# Substitutions in a minibinder against an XRE family transcriptional regulator

The target, an XRE family transcriptional regulator: MSGEESTRLARALIEFREAEGISERELARRTWLSEATIRTFERDRGDLPTPTVARSFEEVLGWAPGSIKTAPSEAMGREASADSPMDLE

The starting binder: PSEEEAEEEFRREIKEIFSQFLKYKRLVLSDPELSPEEKEREIENAFNRLAEFLREAYEEYLRRRRQ

The two are predicted to dock like this:
């Protein structure tokens, strides 16, 4: 269940970067996310993004809102626990 | 001409940076799954990232200008 979804996201992000010819830093800039967040989802740790992170990926990938399955809880090593401030306080 | 090119690139980058910030802000504000407090916090975080991206663009401009 969660493993297939996280793998799908990781593959999509990597394929997008390669197709655009951009770096992880540039993808982070376009998504307004940290490079650490980008690496987290490209390296496929089995986590799912929060809704905001997923919406940002969808916007950049050109996907319909809701296309990326999200985690409603502590999963994903949320940006707050890794490198990004958390908007949950 | 090099200085003019550096300025043009810098202005273009600044416009893009603000455009991306505004897009992200709209995503946050329109997300029905975020509480008002979560929205406010994420916008603060996004604003801090805006400052970092603007600084980086200015530093890149300085490098290009010095060629």
């Amino acid at each position: 269940m969660s493993g297939e979804e996280s793998t799908r996201l990781a593959r999509a992000l990597i394929e997008f970067r390669e197709a655009e010819g951009i770096s992880e830093r540039e993808l982070a800039r376009r998504t307004w996310l940290s490079e650490a967040t980008i690496r987290t989802f490209e390296r496929d740790r089995g986590d799912l993004p929060t809704p905001t992170v997923a919406r940002s990926f969808e916007e950049v990938l050109g996907w319909a809102p809701g296309s990326i399955k999200t985690a409603p809880s502590e999963a994903m090593g949320r940006e707050a626990s890794a490198d990004s401030p958390m908007d949950l306080e | 001409p090099s200085e003019e090119e550096a300025e043009e690139e810098f202005r273009r980058e600044i416009k893009e940076i603000f455009s991306q910030f505004l897009k992200y802000k709209r995503l946050v504000l329109s997300d029905p799954e975020l509480s008002p407090e979560e929205k406010e916090r994420e916008i603060e975080n996004a604003f801090n990232r805006l400052a970092e991206f603007l600084r980086e663009a200015y530093e890149e401009y300085l490098r290009r200008r010095r060629q």

All structures and outcomes below were computed rather than measured, so every statement about binding is a prediction.

## 1. Ile17Trp

Ile17, in the binder's first helix, lay against target Arg29 and was replaced by tryptophan. The variant ranked worse than the starting binder, which remained the parent sequence. No reliable binding mode emerged, though the indole may have been too bulky for a site that accommodated isoleucine.

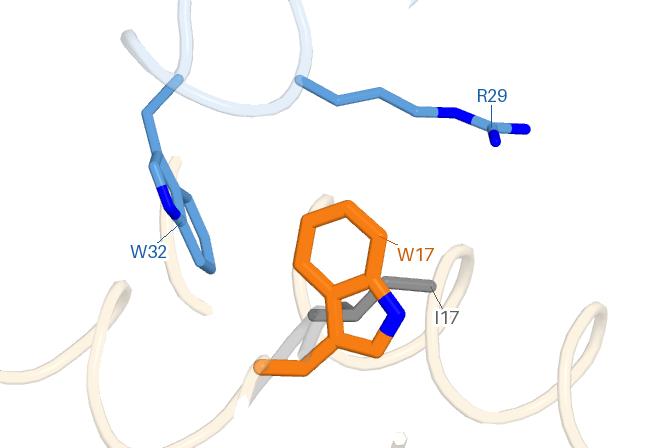
Ile17Trp is shown near target Arg29 and Trp32, with the old side chain gray, the new one orange and the target's residues blue. Here and below, any dashes link polar atoms that lie close in one sampled model; a bond that most other predictions lack is treated as absent in the text.

## 2. Glu42Lys

Glu42, in the binder's second helix, had no consistent contact with the target. Reversing its charge with lysine was predicted to be deleterious, and the substitution was dropped. The modelled complex became uncertain, and the contacts offered no explanation.

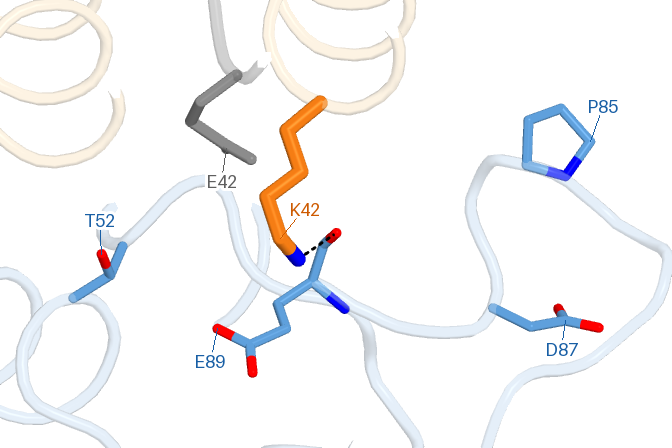
Glu42Lys is shown with target Thr52, Pro85, Asp87 and Glu89.

## 3. Ile17Glu

Glutamate was tried in place of binder Ile17, the residue resting on target Arg29. Predicted affinity decreased sharply, and the parent sequence stood. Although glutamate can pair with arginine, the variant could not be placed with confidence. Together with round 1, this suggested that the site suited a moderately sized hydrophobic group, able to lie along the aliphatic part of the arginine.

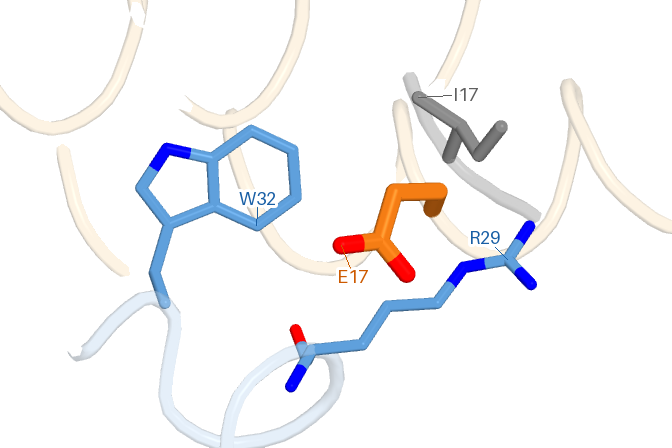
Ile17Glu, laid onto the parent's pose, is shown with target Arg29 and Trp32.

## 4. Glu42Arg

Arginine replaced binder Glu42, which had no stable partner on the target. The predicted effect was negative, so glutamate stayed. As with lysine, no dependable pose was found. Both results hinted that positive charge was unwelcome here, perhaps because it upset the charge balance of the binder's own helices.

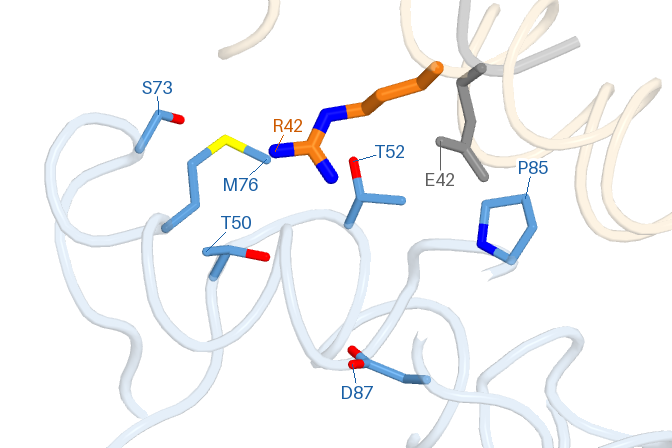
Glu42Arg is shown with target Thr50, Thr52, Ser73, Met76, Pro85 and Asp87.

## 5. Tyr24Phe and Glu56Gln

Two binder residues changed together. Tyr24, in the first helix, had rested on target Trp32 and Thr52, while Glu56, in the second, had formed a salt bridge with target Arg25. The pair ranked better and was carried into the new parent sequence.

The binder shifted on the target. Phe24 kept both earlier partners and added target Leu33 and Ser56, whereas Gln56 only grazed target Arg25 and Arg29. Losing the hydroxyl may have let the ring settle more closely, outweighing the lost salt bridge, but neither substitution was tested alone.

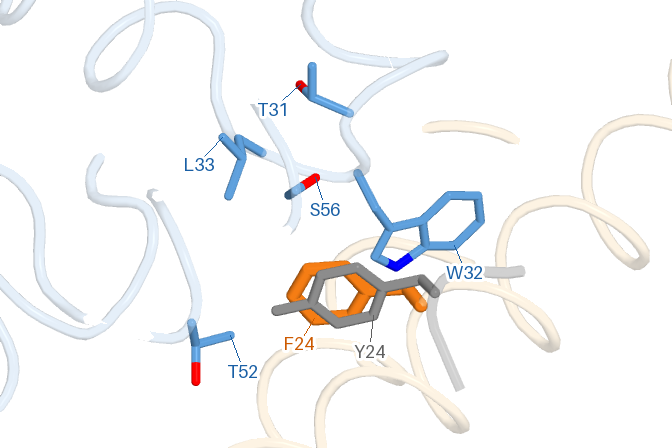
Tyr24Phe is shown with target Thr31, Trp32, Leu33, Thr52 and Ser56.

## 6. Phe53Gln

Phe53, in the binder's second helix, contacted both Arg29 and Trp32 of the target. Exchanging it for glutamine was expected to reduce affinity greatly, and phenylalanine was retained. The variant had no well-defined position on the target. A flexible, polar amide was probably a poor replacement for a flat ring that offered a broad surface to both arginine and indole.

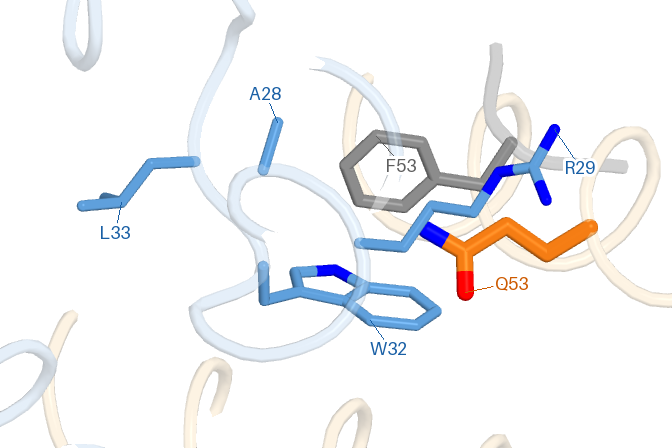
Phe53Gln is shown with target Ala28, Arg29, Trp32 and Leu33.

## 7. Asp31Lys

Asp31, in the loop joining the binder's helices, lightly touched target Pro51 and Thr52 and was changed to lysine. This variant ranked worse and was set aside. Its placement was unreliable, so any reason was tentative, but the new positive charge may have been repelled by nearby target Arg55.

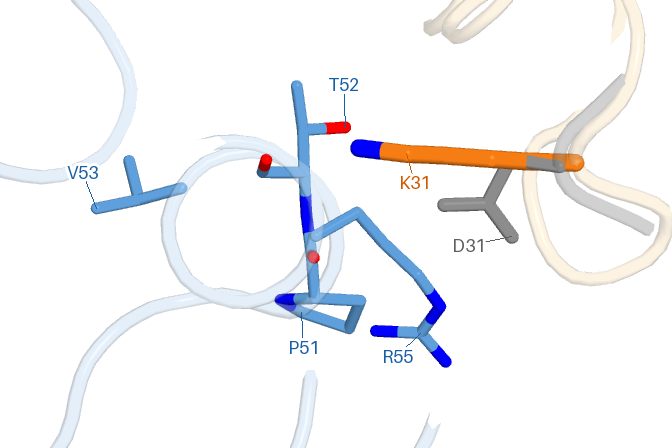
Asp31Lys, laid onto the parent's pose, is shown with target Pro51, Thr52, Val53 and Arg55.

## 8. Leu34His

Histidine replaced Leu34, a binder loop residue in marginal contact with target Thr52. Predicted affinity decreased, leaving the parent sequence unchanged. His34 made the same faint contact, so the interface did not account for the difference. Leucine may have been more useful in supporting the loop itself.

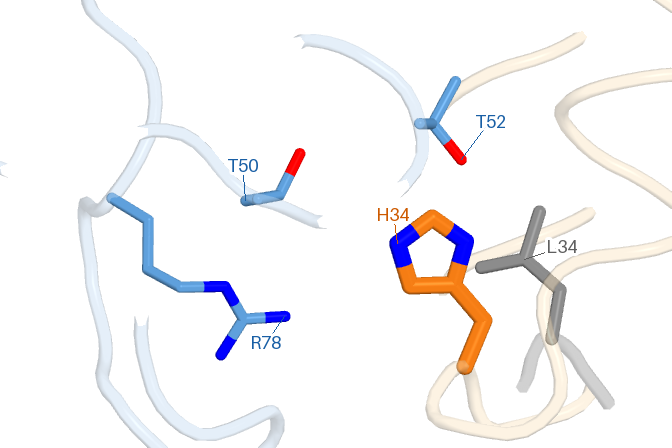
Leu34His is shown with target Thr50, Thr52 and Arg78.

## 9. Phe21Met and Arg49Phe

This round altered two binder residues that lay against target Trp32: Phe21 in the first helix and Arg49 in the second, which also hydrogen-bonded to the tryptophan's backbone. The combination was predicted to be deleterious and was not kept.

Met21 still touched Trp32, and Phe49 spread across target Trp32, Leu33 and Ser34 but could not supply the hydrogen bond. Binder Gln20 gained contact with target Arg30, while binder Leu27 lost target Ser56. The missing hydrogen bond or the missing ring at position 21 could each have been responsible.

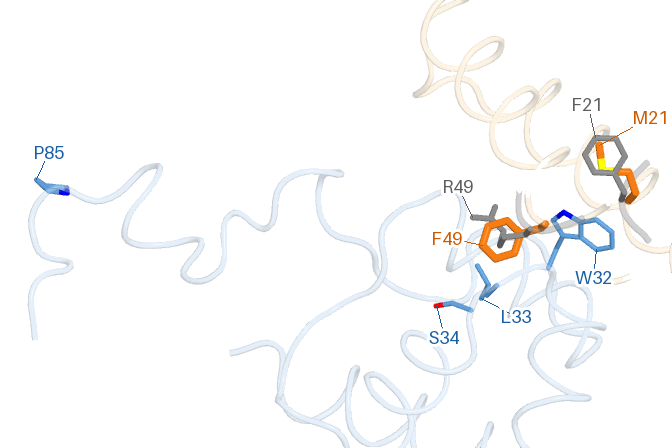
Arg49Phe and Phe21Met are shown with target Trp32, Leu33, Ser34 and Pro85.

## 10. Phe21Ile and Asn45Tyr

Binder Phe21, a neighbor of target Trp32, became isoleucine, and Asn45, which brushed target Ser84 from the second helix, became tyrosine. The predicted effect was strongly negative, and both were discarded. No trustworthy complex was obtained. Both variants lacking Phe21 had fared poorly, consistent with a preference for an aromatic ring beside Trp32, although each carried a second substitution.

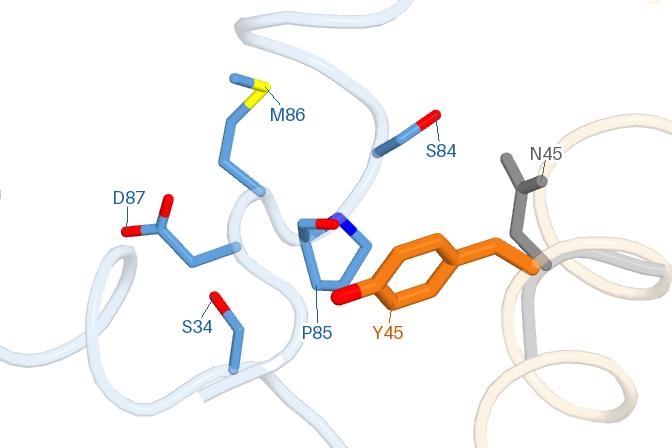
Asn45Tyr, laid onto the parent's pose, is shown with target Ser34, Ser84, Pro85, Met86 and Asp87.

## 11. Leu27Arg and Val28Tyr

Near the end of the binder's first helix, Leu27 lay against target Arg55 and Ser56, and Val28 just reached target Thr52. Replacing them with arginine and tyrosine was predicted to be neutral, so the parent sequence was retained.

Arg27 formed a salt bridge with target Glu59 but also approached the like charge of target Arg55. Tyr28 settled on Thr52, while binder Phe24 traded that residue for target Thr31. Binder Gln20 gained a hydrogen bond to the backbone of target Arg30, and binder Phe53 reached target Ala28. Gains and costs apparently cancelled.

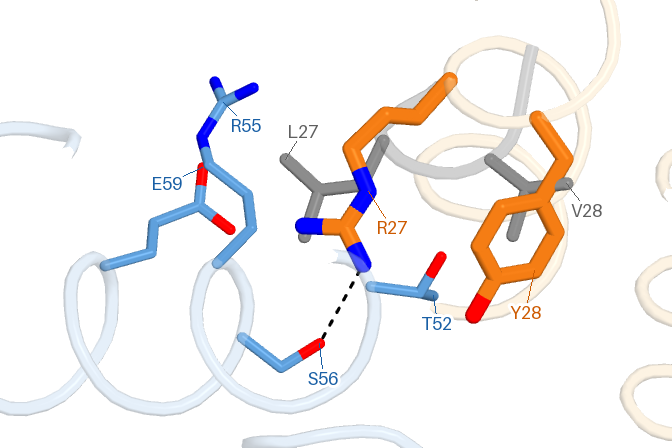
Leu27Arg and Val28Tyr are shown with target Thr52, Arg55, Ser56 and Glu59.

## 12. Leu34Tyr

Binder Leu34, at the fringe of target Thr52, was changed to tyrosine. The variant ranked worse, and leucine stayed. Tyr34 hydrogen-bonded to target Thr50 and lay against both threonines. However, binder Leu27 lost target Ser56, and the backbone hydrogen bond between binder Ala46 and target Trp32 disappeared. As with histidine, a ring may have suited the loop less well than leucine, here gaining peripheral contacts at the expense of central ones.

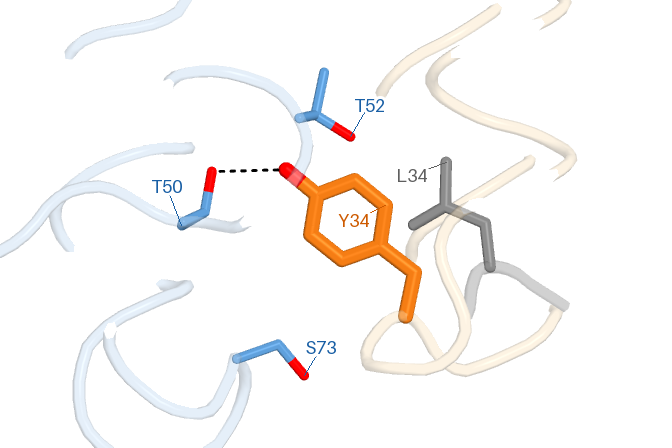
Leu34Tyr is shown with target Thr50, Thr52 and Ser73.

## 13. Glu13Gln and Phe24Leu

Both substitutions fell in the binder's first helix, where Glu13 skimmed target Arg29 and Phe24 contacted target Trp32, Leu33, Thr52 and Ser56. Together they were expected to reduce affinity substantially, and neither was adopted. The binding mode became uncertain. Leucine may have been too small to fill the space that tyrosine and phenylalanine had occupied, though removing a negative charge near Arg29 could also have contributed.

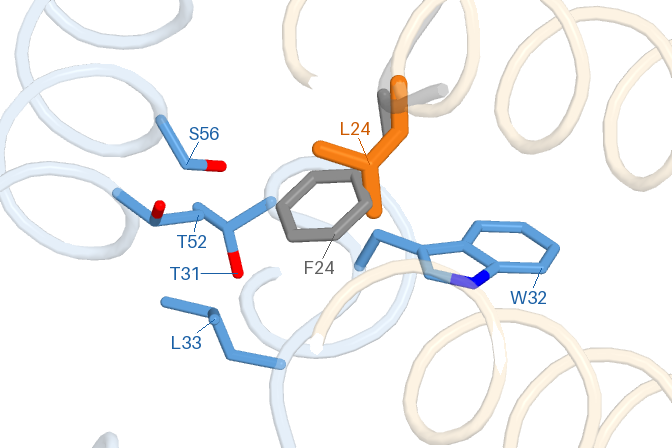
Phe24Leu, laid onto the parent's pose, is shown with target Thr31, Trp32, Leu33, Thr52 and Ser56.

## 14. Lys23Arg

Lys23, in the binder's first helix, made no lasting contact with the target and was replaced by arginine. Predicted affinity increased greatly, and Arg23 entered the parent sequence. It lay against target Glu59 and formed a salt bridge with it. Since the charge was unchanged, the gain probably came from the reach of the guanidinium group and its ability to donate several hydrogen bonds.

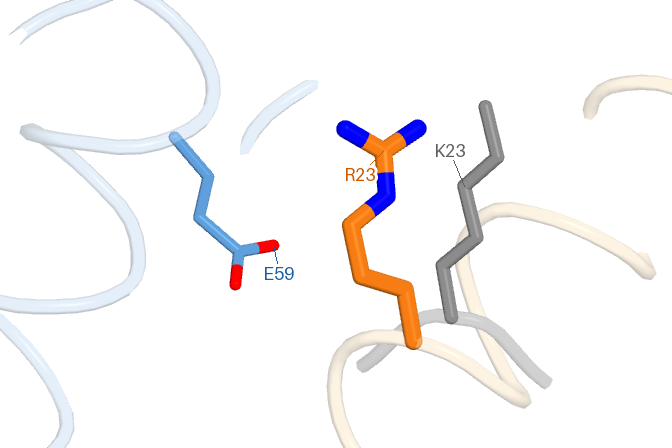
Lys23Arg is shown with target Glu59.

## 15. Gln20Tyr

Tyrosine replaced Gln20, which rested on target Trp32 from the binder's first helix. The substitution was predicted to be beneficial and joined the parent sequence. Tyr20 covered target Arg29 and Arg30 as well as Trp32, plausibly because an aromatic face suits both arginine and indole.

The pose shifted again. Binder Arg49 reached target Leu33 and binder Glu60 paired with target Arg25, although binder Glu16 came near the like charge of target Glu26. Binder Arg23 lost its salt bridge to target Glu59, binder Phe24 lost target Leu33, and binder Asp31 lost a hydrogen bond to the backbone of target Thr52. The benefit thus seemed to be the net result of a rearrangement.

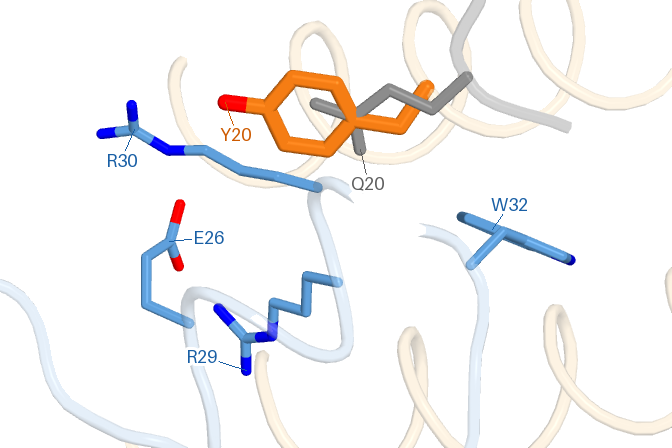
Gln20Tyr is shown with target Glu26, Arg29, Arg30 and Trp32.

## 16. Asp31Val and Ser35Gly

In the binder's loop, Asp31 now formed a salt bridge with target Arg55, while Ser35 had no persistent target contact. With valine and glycine in their places, predicted affinity was essentially unchanged, and the parent sequence was kept.

Val31 made only glancing contact with target Pro51, Thr52 and Arg55, Gly35 stayed clear, and binder Glu33 came to rest on Pro51. The salt bridge appeared dispensable in this combination, suggesting that lysine's trouble in round 7 lay more in adding positive charge than in removing aspartate.

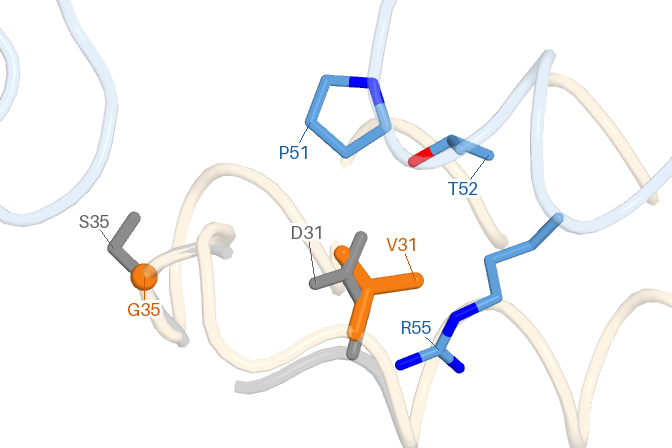
Asp31Val and Ser35Gly, with the old binder laid onto the new pose, are shown with target Pro51, Thr52 and Arg55.

## What the predictions favor

The best design arose in round 15 and carried Gln20Tyr, Lys23Arg, Tyr24Phe and Glu56Gln. It ranked far better than the starting binder, and its interface was modelled with confidence.

Its sequence: PSEEEAEEEFRREIKEIFSYFLRFKRLVLSDPELSPEEKEREIENAFNRLAEFLRQAYEEYLRRRRQ

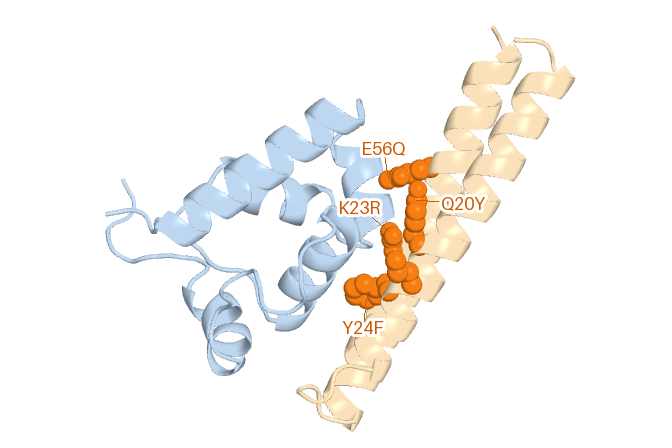
The whole final complex is shown with the target pale blue, the binder pale orange and the side chains that differ from the start as orange spheres.

The interface centered on Trp32, in a target loop, and the nearby helical Arg29. Binder Ile17, Tyr20, Phe21, Phe24, Arg49, Leu50 and Phe53 surrounded the tryptophan, and Ala46 held it through a backbone hydrogen bond. The predictions favored a medium-sized hydrophobic side chain at binder position 17 and aromatic rings at 20 and 53. They also pointed to rings at 21 and 24, though only through paired substitutions.

Polar residues lined the rim. Arginine was favored over lysine at binder position 23, where it finally lay against target Glu59 and hydrogen-bonded to the backbone of target Arg30. Binder Gln56 hydrogen-bonded to target Arg29, and binder Glu60 paired with target Arg25 and Arg29.

The predictions argued against tryptophan or glutamate at binder position 17, glutamine at 53, positive charge at 31 or 42, and histidine or tyrosine at 34. They also gave little reason to add peripheral contacts at the cost of the packing and hydrogen bonds around target Trp32.